Single-residue changes in a nanobody modelled against an interleukin

The target was a mammalian interleukin family protein: MSTLMLLFCLLFLTDLSSSSAAEDNCSNFSITLPNMLRDLRAAFGKVKIYFQKRDKLETRLIDRSLLEDLKSYLGCQALSQMIKFYLEKVMPQAENEEGVKEKVGSLGDKLQILRLRLKRCHRFLPCEDESKVVNRVKDTYEKLQEQGVYKAMGDFDIFINYMEEYLTMQIQN

The starting binder was a nanobody (VHH): QLQLVESGGGLVQAGGSMRLSCAASRNIANFYVGWHRQAPGKQRELVAKINDEIITYADSVKGRFTISRDNTKNTVYLQMNSLKVEDTAVYYCAAYDNYGFEEYWGQGTQVTVSS

Computed backbone of the complex, before any changes:
């Protein structure tokens, strides 16, 4: 059982209005989230032209079906799986591109900071269900071989927007 | 809502030129806009796209086609030069906002290139 799940269980044993651990983690997150998203967008801006210019495929990898999963009861798992996909599959491959290794590394660092902050907030505890949409995104990425990295990195700004939509909804709820 | 209306298609001889227009019902400066095409019996493919100043072309049209945008007229153009028979297709204009929440498509315009 993760440390985050243990914190979530403890919060269920106490009045939600009086739980200091959950409020501290999620309150700090809601205050800092706009800055973290701004930092992500700024870091992406340094590689945006490189990847989007090289993405020549018709359809988006990050499309409406992913947004629908993020808004569903699978939202927690879908977000967690997509962040993992970018950090562990896409960005390591993107760092192989000439002239952008350090810029992609910086973007990955910003996304990793966001991932760590999400794990501290009990509203984002591990989810049991698997997102079929995210699995299809990963499968499509692999089938595209070299073109996959351009597509996935080129769509990263749309992914940031989808994260913002999901996280804003979760903070207000 | 955003409405997209393509125009400018028709019949043209190989080696000729044609310009397609995509008129938007409102300002599209902050939209990702692209031209796509679908030949009979084939999958739809990207032809060209424009996002801010980032322009991308399919390899099959690079050097022959030019995408441009006139934000004062809410219109995106596709200038097609040195046309080939294999360019025969229905051409679609598509746009989505910078946040990617909504996607809009035109009805399409037929381009036929005769030998």
């Amino acid at each position: 059982m993760s440390t985050l799940m243990l914190l979530f269980c403890l919060l269920f044993l106490t009045d939600l209005s009086s739980s200091s651990a959950a409020e501290d983690n999620c309150s700090n997150f809601s205050i800092t989230l706009p800055n973290m998203l701004r930092d992500l967008r700024a870091a992406f801006g340094k590689v945006k032209i490189y990847f989007q210019k090289r993405d020549k495929l018709e359809t988006r990898l990050i499309d409406r079906s992913l947004l629908e999963d993020l808004k569903s009861y699978l939202g927690c798992q879908a977000l967690s799986q997509m962040i993992k996909f970018y950090l562990e599959k896409v960005m390591p491959q993107a760092e192989n591109e000439e002239g952008v290794k350090e810029k992609v590394g910086s973007l990955g660092d910003k996304l990793q900071i966001l991932r760590l902050r999400l794990k501290r907030c009990h509203r984002f505890l591990p989810c049991e269900d698997e997102s079929k949409v995210v699995n299809r995104v990963k499968d499509t990425y692999e089938k595209l071989q070299e073109q996959g990295v351009y597509k996935a990195m080129g769509d990263f700004d749309i992914f940031i927007n989808y994260m913002e939509e999901y996280l804003t909804m979760q903070i207000q709820n | 809502q955003l409405q997209l209306v393509e125009s400018g298609g028709g019949l043209v001889q190989a080696g000729g030129s044609m310009r397609l227009s995509c008129a938007a019902s409102r300002n599209i400066a902050n939209f990702y806009v692209g031209w796509h095409r679908q030949a009979p019996g084939k999958q739809r493919e990207l032809v060209a796209k424009i996002n801010d100043e980032i322009i991308t072309y399919a390899d099959s049209v690079k050097g022959r086609f030019t995408i441009s945008r006139d934000n004062t007229k809410n219109t995106v153009y596709l200038q097609m030069n040195s046309l080939k028979v294999e360019d025969t297709a229905v051409y679609y204009c598509a746009a989505y906002d910078n946040y990617g929440f909504e996607e809009y498509w035109g009805q399409g315009t037929q381009v036929t290139v005769s030998s």

The site comprised the target's helical residues K48, I49, Q52 and K53, a loop bearing D55, K56, E58 and R60, and further helical surface including R64, L67, D157, I158, N161, Y162 and E165. The binder's CDR2 lay along target K48 to K56, its framework met K56 and E58, CDR1 reached D157, and CDR3 covered the area around R64 and Y162. Numbering is sequential along each chain and follows no antibody scheme.

All structures and effects on binding were computed, and none was checked by experiment. Each trial changed the template, meaning the best design up to that point.

Trial 1. Y99D replaced a CDR3 tyrosine that rested against target N161. The change was predicted to be strongly deleterious. No reliable pose emerged, but the new carboxylate may have been repelled by nearby target E164.

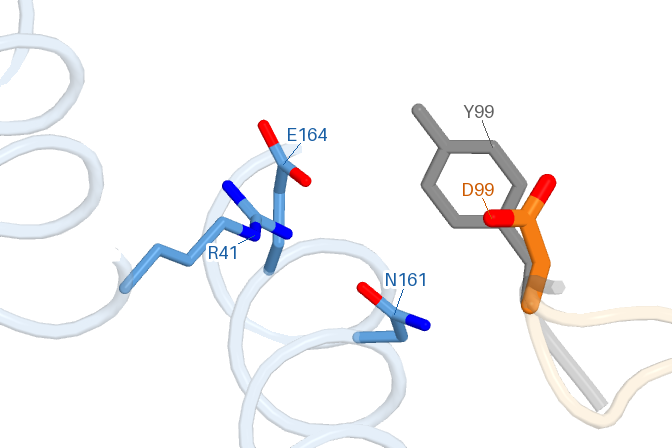
Y99D beside target R41, N161 and E164, with the old side chain in gray, the new one in orange and target residues in blue. Only one of the repeated predictions is pictured each time, with dashes for its possible hydrogen bonds; only those that persist from model to model count as bonds in the text.

Trial 2. K49H altered a CDR2 lysine that formed a salt bridge with target D55 and a hydrogen bond to its backbone. The predicted effect was negative. The variant could not be placed with confidence; histidine, shorter and mostly uncharged, was probably a poor partner for the aspartate.

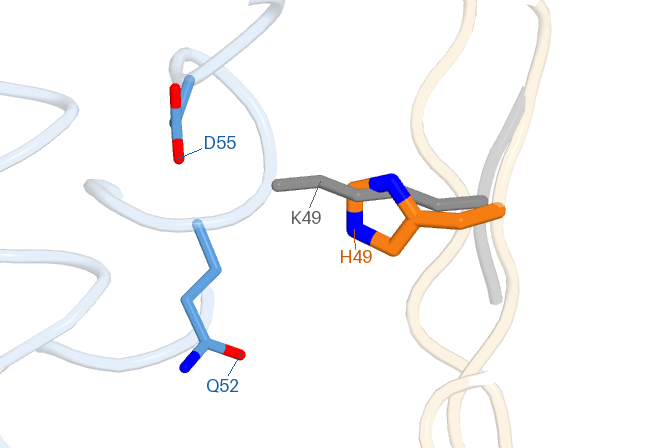
K49H laid onto the earlier design's pose, with target Q52 and D55.

Trial 3. Y99I exchanged the aromatic ring next to target N161 for a branched aliphatic group. This was predicted to be neutral, and the template was kept. Isoleucine also lay against N161, suggesting that this contact did not require a ring.

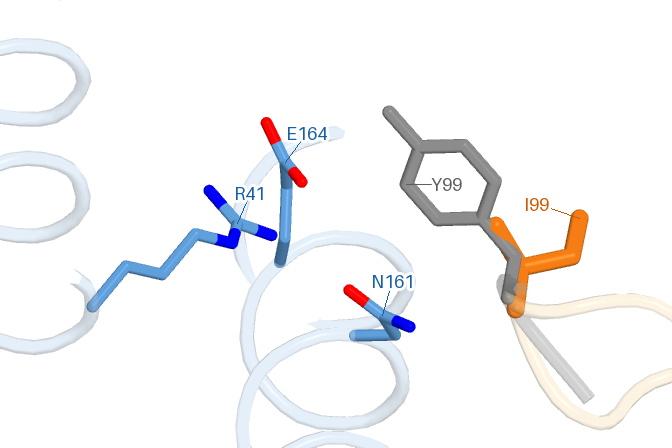
Y99I with target R41, N161 and E164.

Trial 4. Y99W enlarged the same tyrosine at target N161. The predicted effect was strongly negative. With no dependable pose, contacts offered no explanation, although the rigid indole may have been too bulky for this position.

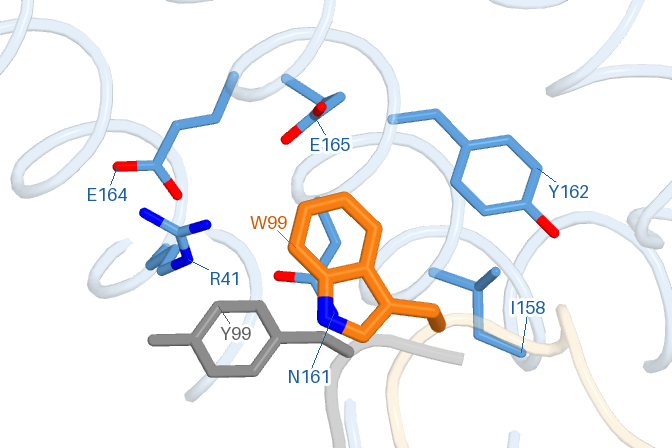
Y99W among target residues including N161, Y162, E164 and E165.

Trial 5. N51T replaced the CDR2 asparagine that hydrogen-bonded to target Q52. It was predicted to be severely damaging. The binding geometry became uncertain, perhaps because threonine's shorter, branched side chain could not reproduce the amide's bond.

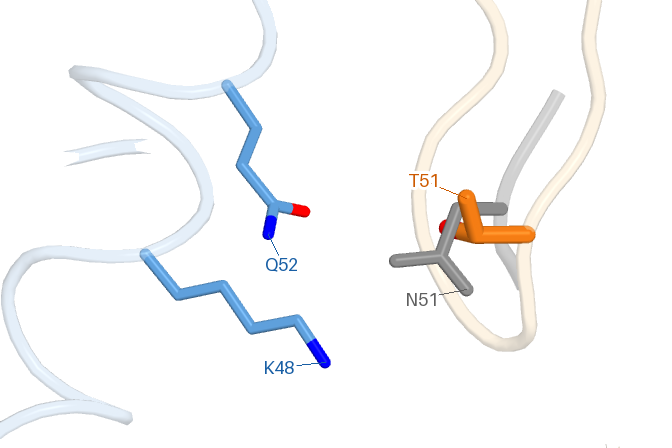
N51T with target K48 and Q52.

Trial 6. K49S put a small hydroxyl side chain in place of the lysine paired with target D55. The change was predicted to be deleterious. No trustworthy pose was obtained, and serine presumably lacked the reach and charge to hold D55.

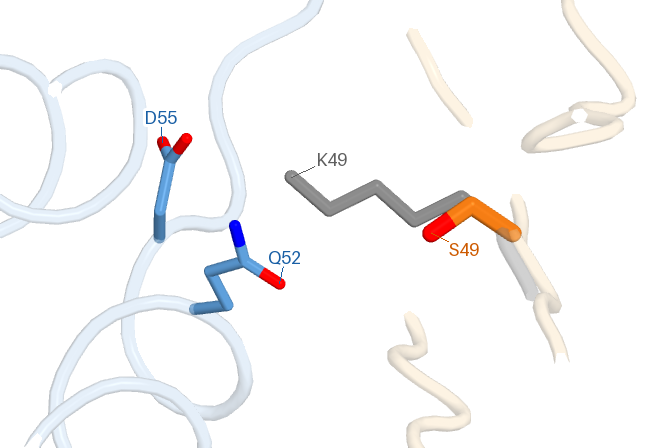
K49S superimposed on the earlier design's pose, near target Q52 and D55.

Trial 7. Y99R substituted arginine for the tyrosine touching target N161. It was predicted to be highly beneficial, and the variant became the template. R99 hydrogen-bonded to N161 through its backbone. A long, flexible, polar side chain may have let the loop settle more favorably against the helix.

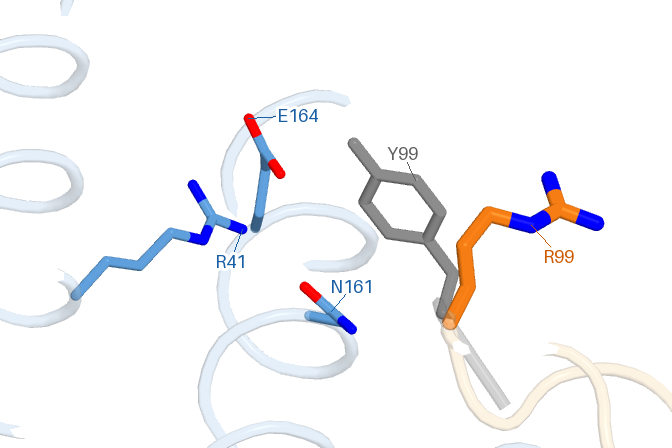
Y99R with target R41, N161 and E164.

Trial 8. Y32R changed the CDR1 tyrosine that hydrogen-bonded to target D157. The predicted effect was positive, making Y32R/Y99R the template. R32 formed a salt bridge with D157 and leaned on target I158, while binder E102 regained a salt bridge to target R64 seen in the starting design. Arginine probably suited this spot by pairing its charged tip with the acid and offering its long stem for packing.

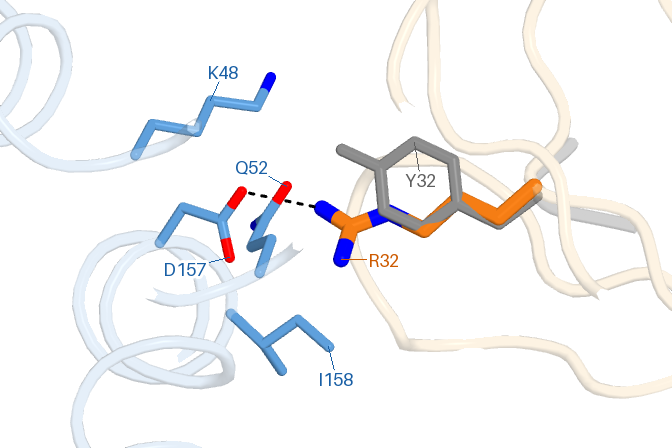
Y32R with target K48, Q52, D157 and I158.

Trial 9. R99K swapped one basic residue for another where the binder's backbone bonded to target N161. The swap was predicted to be tolerated, without gain, so R99 stayed. K99 kept the backbone bond, implying that the guanidinium group was dispensable.

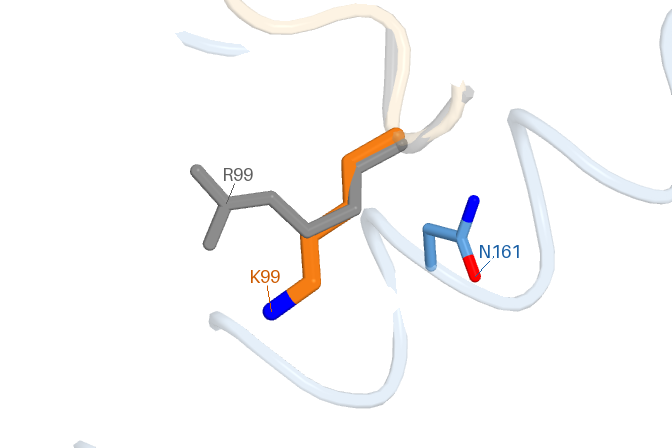
R99K beside target N161.

Trial 10. I54E placed an acid at the CDR2 isoleucine nestled among target K48, I49, Q52 and K53. This was predicted to be highly damaging. The complex could not be modelled reliably. Despite its lysines, the patch probably presented a nonpolar surface, formed by I49 and the neighboring side-chain stems, where burying a carboxylate would be costly.

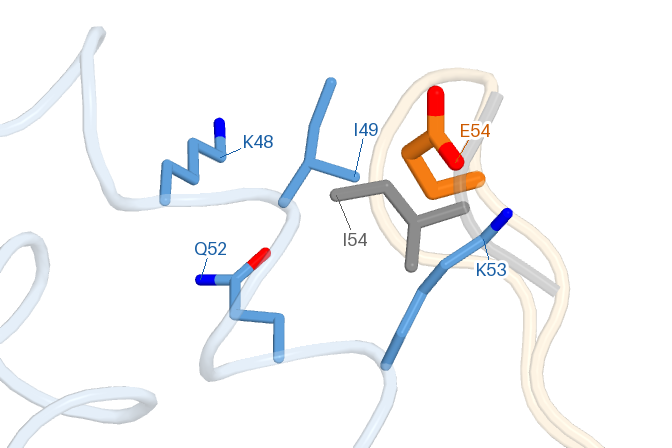
I54E with target K48, I49, Q52 and K53.

Trial 11. I54L moved the branch point of the side chain contacting target K48, I49, Q52 and K53. Its predicted effect was negative. Leucine reached only Q52 and K53, and binder E102 lost its bridge to target R64. Shape therefore seemed to matter as well as hydrophobicity.

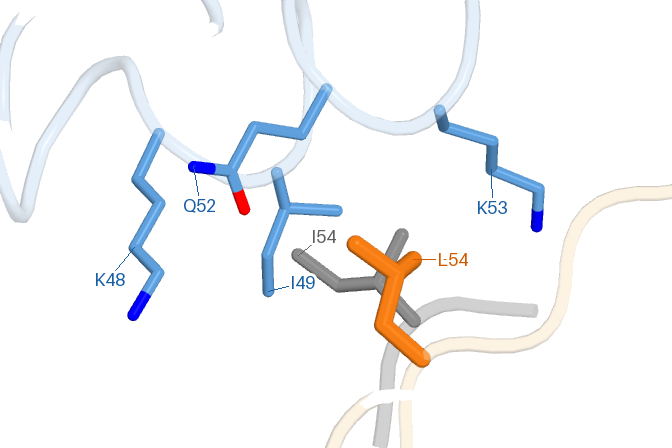
I54L with target K48, I49, Q52 and K53.

Trial 12. R32H replaced the arginine that engaged target D157 and I158. Histidine was predicted to be deleterious. It made no stable target contact, and the salt bridges from binder D52 to target K48 and from binder E102 to target R64 disappeared. The ring was probably too short and too weakly charged to engage D157.

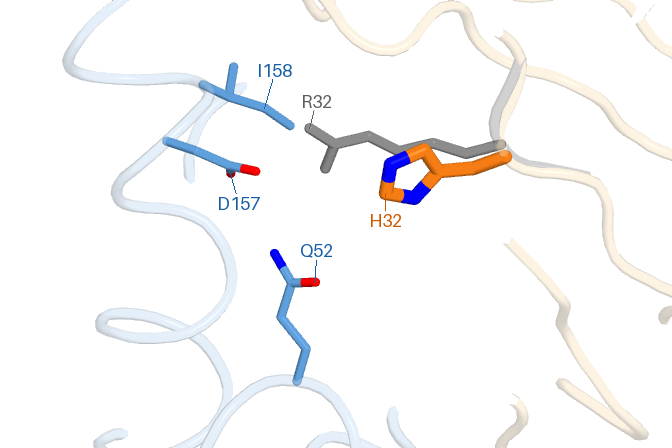
R32H with target Q52, D157 and I158.

Trial 13. K49H was repeated on the Y32R/Y99R template, where the lysine held target D55 but also lay near the like charge of target K151. The predicted effect was again negative. H49 had no persistent contact, and the bridges made by binder D52 and E102 were lost. Pairing with D55 apparently outweighed any repulsion from K151.

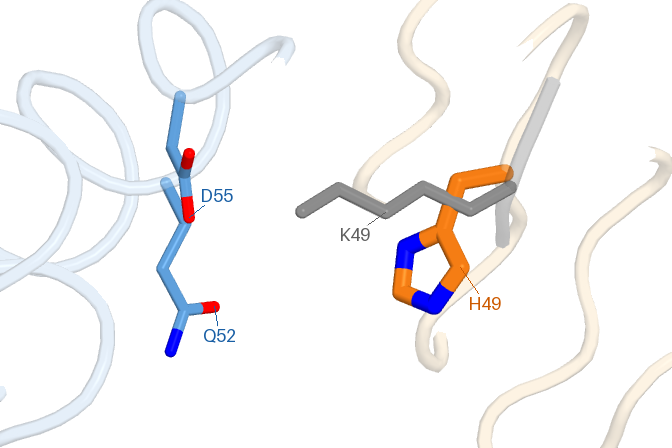
K49H with target Q52 and D55.

Trial 14. K49F introduced a nonpolar ring at the lysine bonded to target D55. It was predicted to be strongly deleterious. No convincing pose resulted; phenylalanine could supply neither charge nor hydrogen bond, and its bulk may have added a clash.

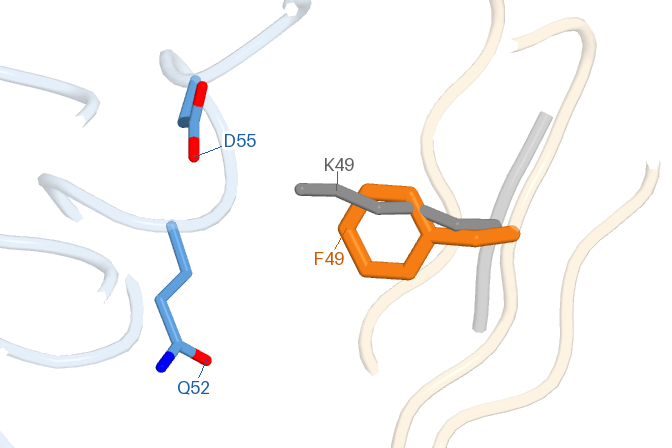
K49F with target Q52 and D55.

Trial 15. R99Q removed the charge from the residue whose backbone bonded to target N161. The change was predicted to be neutral and was not carried forward. Q99 retained the bond, suggesting that positive charge was unnecessary here. Elsewhere, binder R32 left target I158 and approached the like-charged target K48, and binder D52 and E102 lost their bridges. The contacts did not explain why these shifts carried no evident cost.

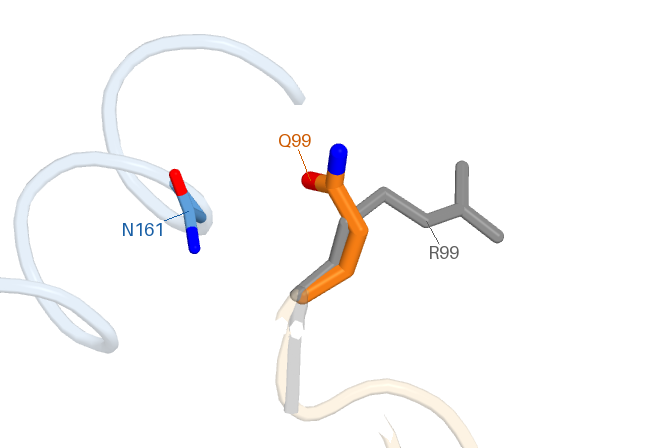
R99Q beside target N161.

Trial 16. I54T put a smaller, more polar residue at the isoleucine lying against target K48, I49, Q52 and K53. Threonine was predicted to be damaging. Like leucine, it touched only Q52 and K53, and the binder's E102 bridge was absent. Keeping isoleucine's branch point seemed insufficient without its nonpolar bulk.

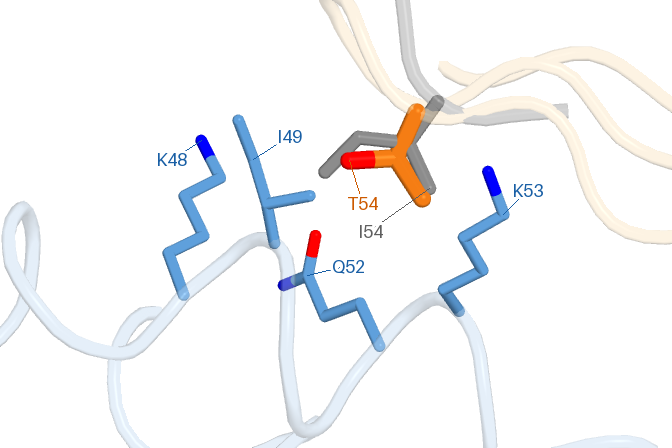
I54T with target K48, I49, Q52 and K53.

Trial 17. G100V added a side chain to the CDR3 glycine whose backbone hydrogen-bonded to target R60 and Y162. The predicted effect was negative. V100 made no lasting contact, binder R99 and F101 lost their backbone bonds to target N161 and R64, and F101 left target E165. New contacts, a salt bridge from binder R32 to target D155 and packing of binder T56 against target K53, did not compensate. Valine probably distorted a loop conformation that glycine allowed.

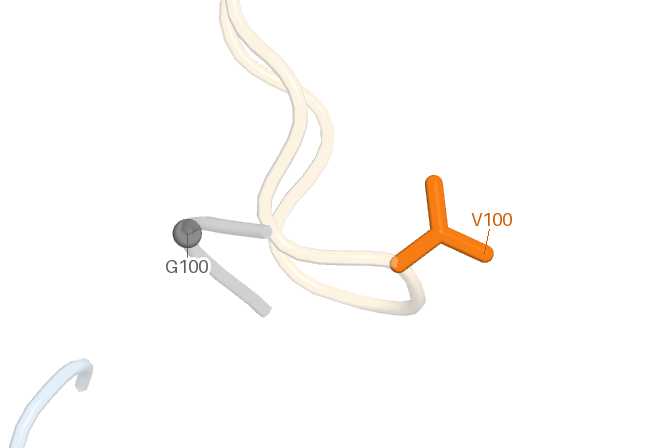
G100V with the old binder laid onto the new pose and no target residue close enough to be drawn.

Trial 18. N51E substituted a longer, acidic residue for the asparagine bonded to target Q52. This was predicted to be deleterious. E51 only grazed Q52, and binder E102 again parted from target R64. As with threonine, the likely cause was the loss of a well-positioned amide.

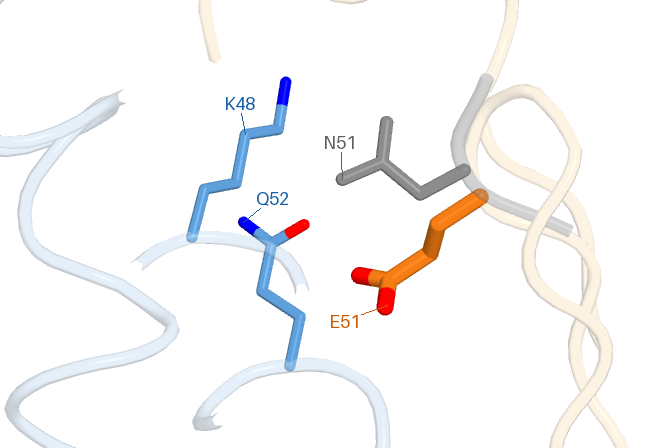
N51E with target K48 and Q52.

The best design overall was Y32R/Y99R, which had a confidently modelled interface and was predicted to bind far better than the starting nanobody: QLQLVESGGGLVQAGGSMRLSCAASRNIANFRVGWHRQAPGKQRELVAKINDEIITYADSVKGRFTISRDNTKNTVYLQMNSLKVEDTAVYYCAAYDNRGFEEYWGQGTQVTVSS

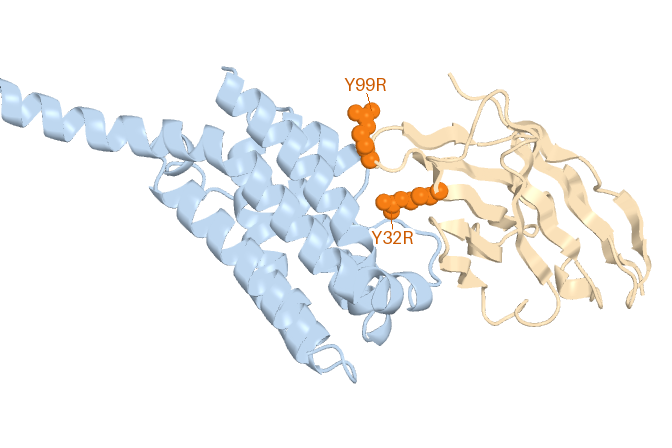
The whole final complex, with the target in pale blue, the binder in pale orange and the Y32R/Y99R side chains as orange spheres.

The predictions favored a binder with arginine at position 32, paired with target D157 and resting on I158, and a long, flexible, polar residue at 99, bonded through its backbone to target N161. Arginine, lysine and glutamine served about equally at 99. They also favored keeping binder K49 for target D55, N51 for Q52, I54 for the patch around I49, and G100 for the backbone bonds of CDR3. Binder F101 and the framework salt bridges from R44 to target E58 and from D59 to target K56 were also part of the modelled interface, but these positions were not varied.

The predictions weighed most heavily against aspartate or tryptophan at 99, phenylalanine at 49, threonine at 51 and glutamate at 54. They also disfavored histidine at 32, shorter residues at 49, glutamate at 51, valine at 100, and even leucine or threonine at 54.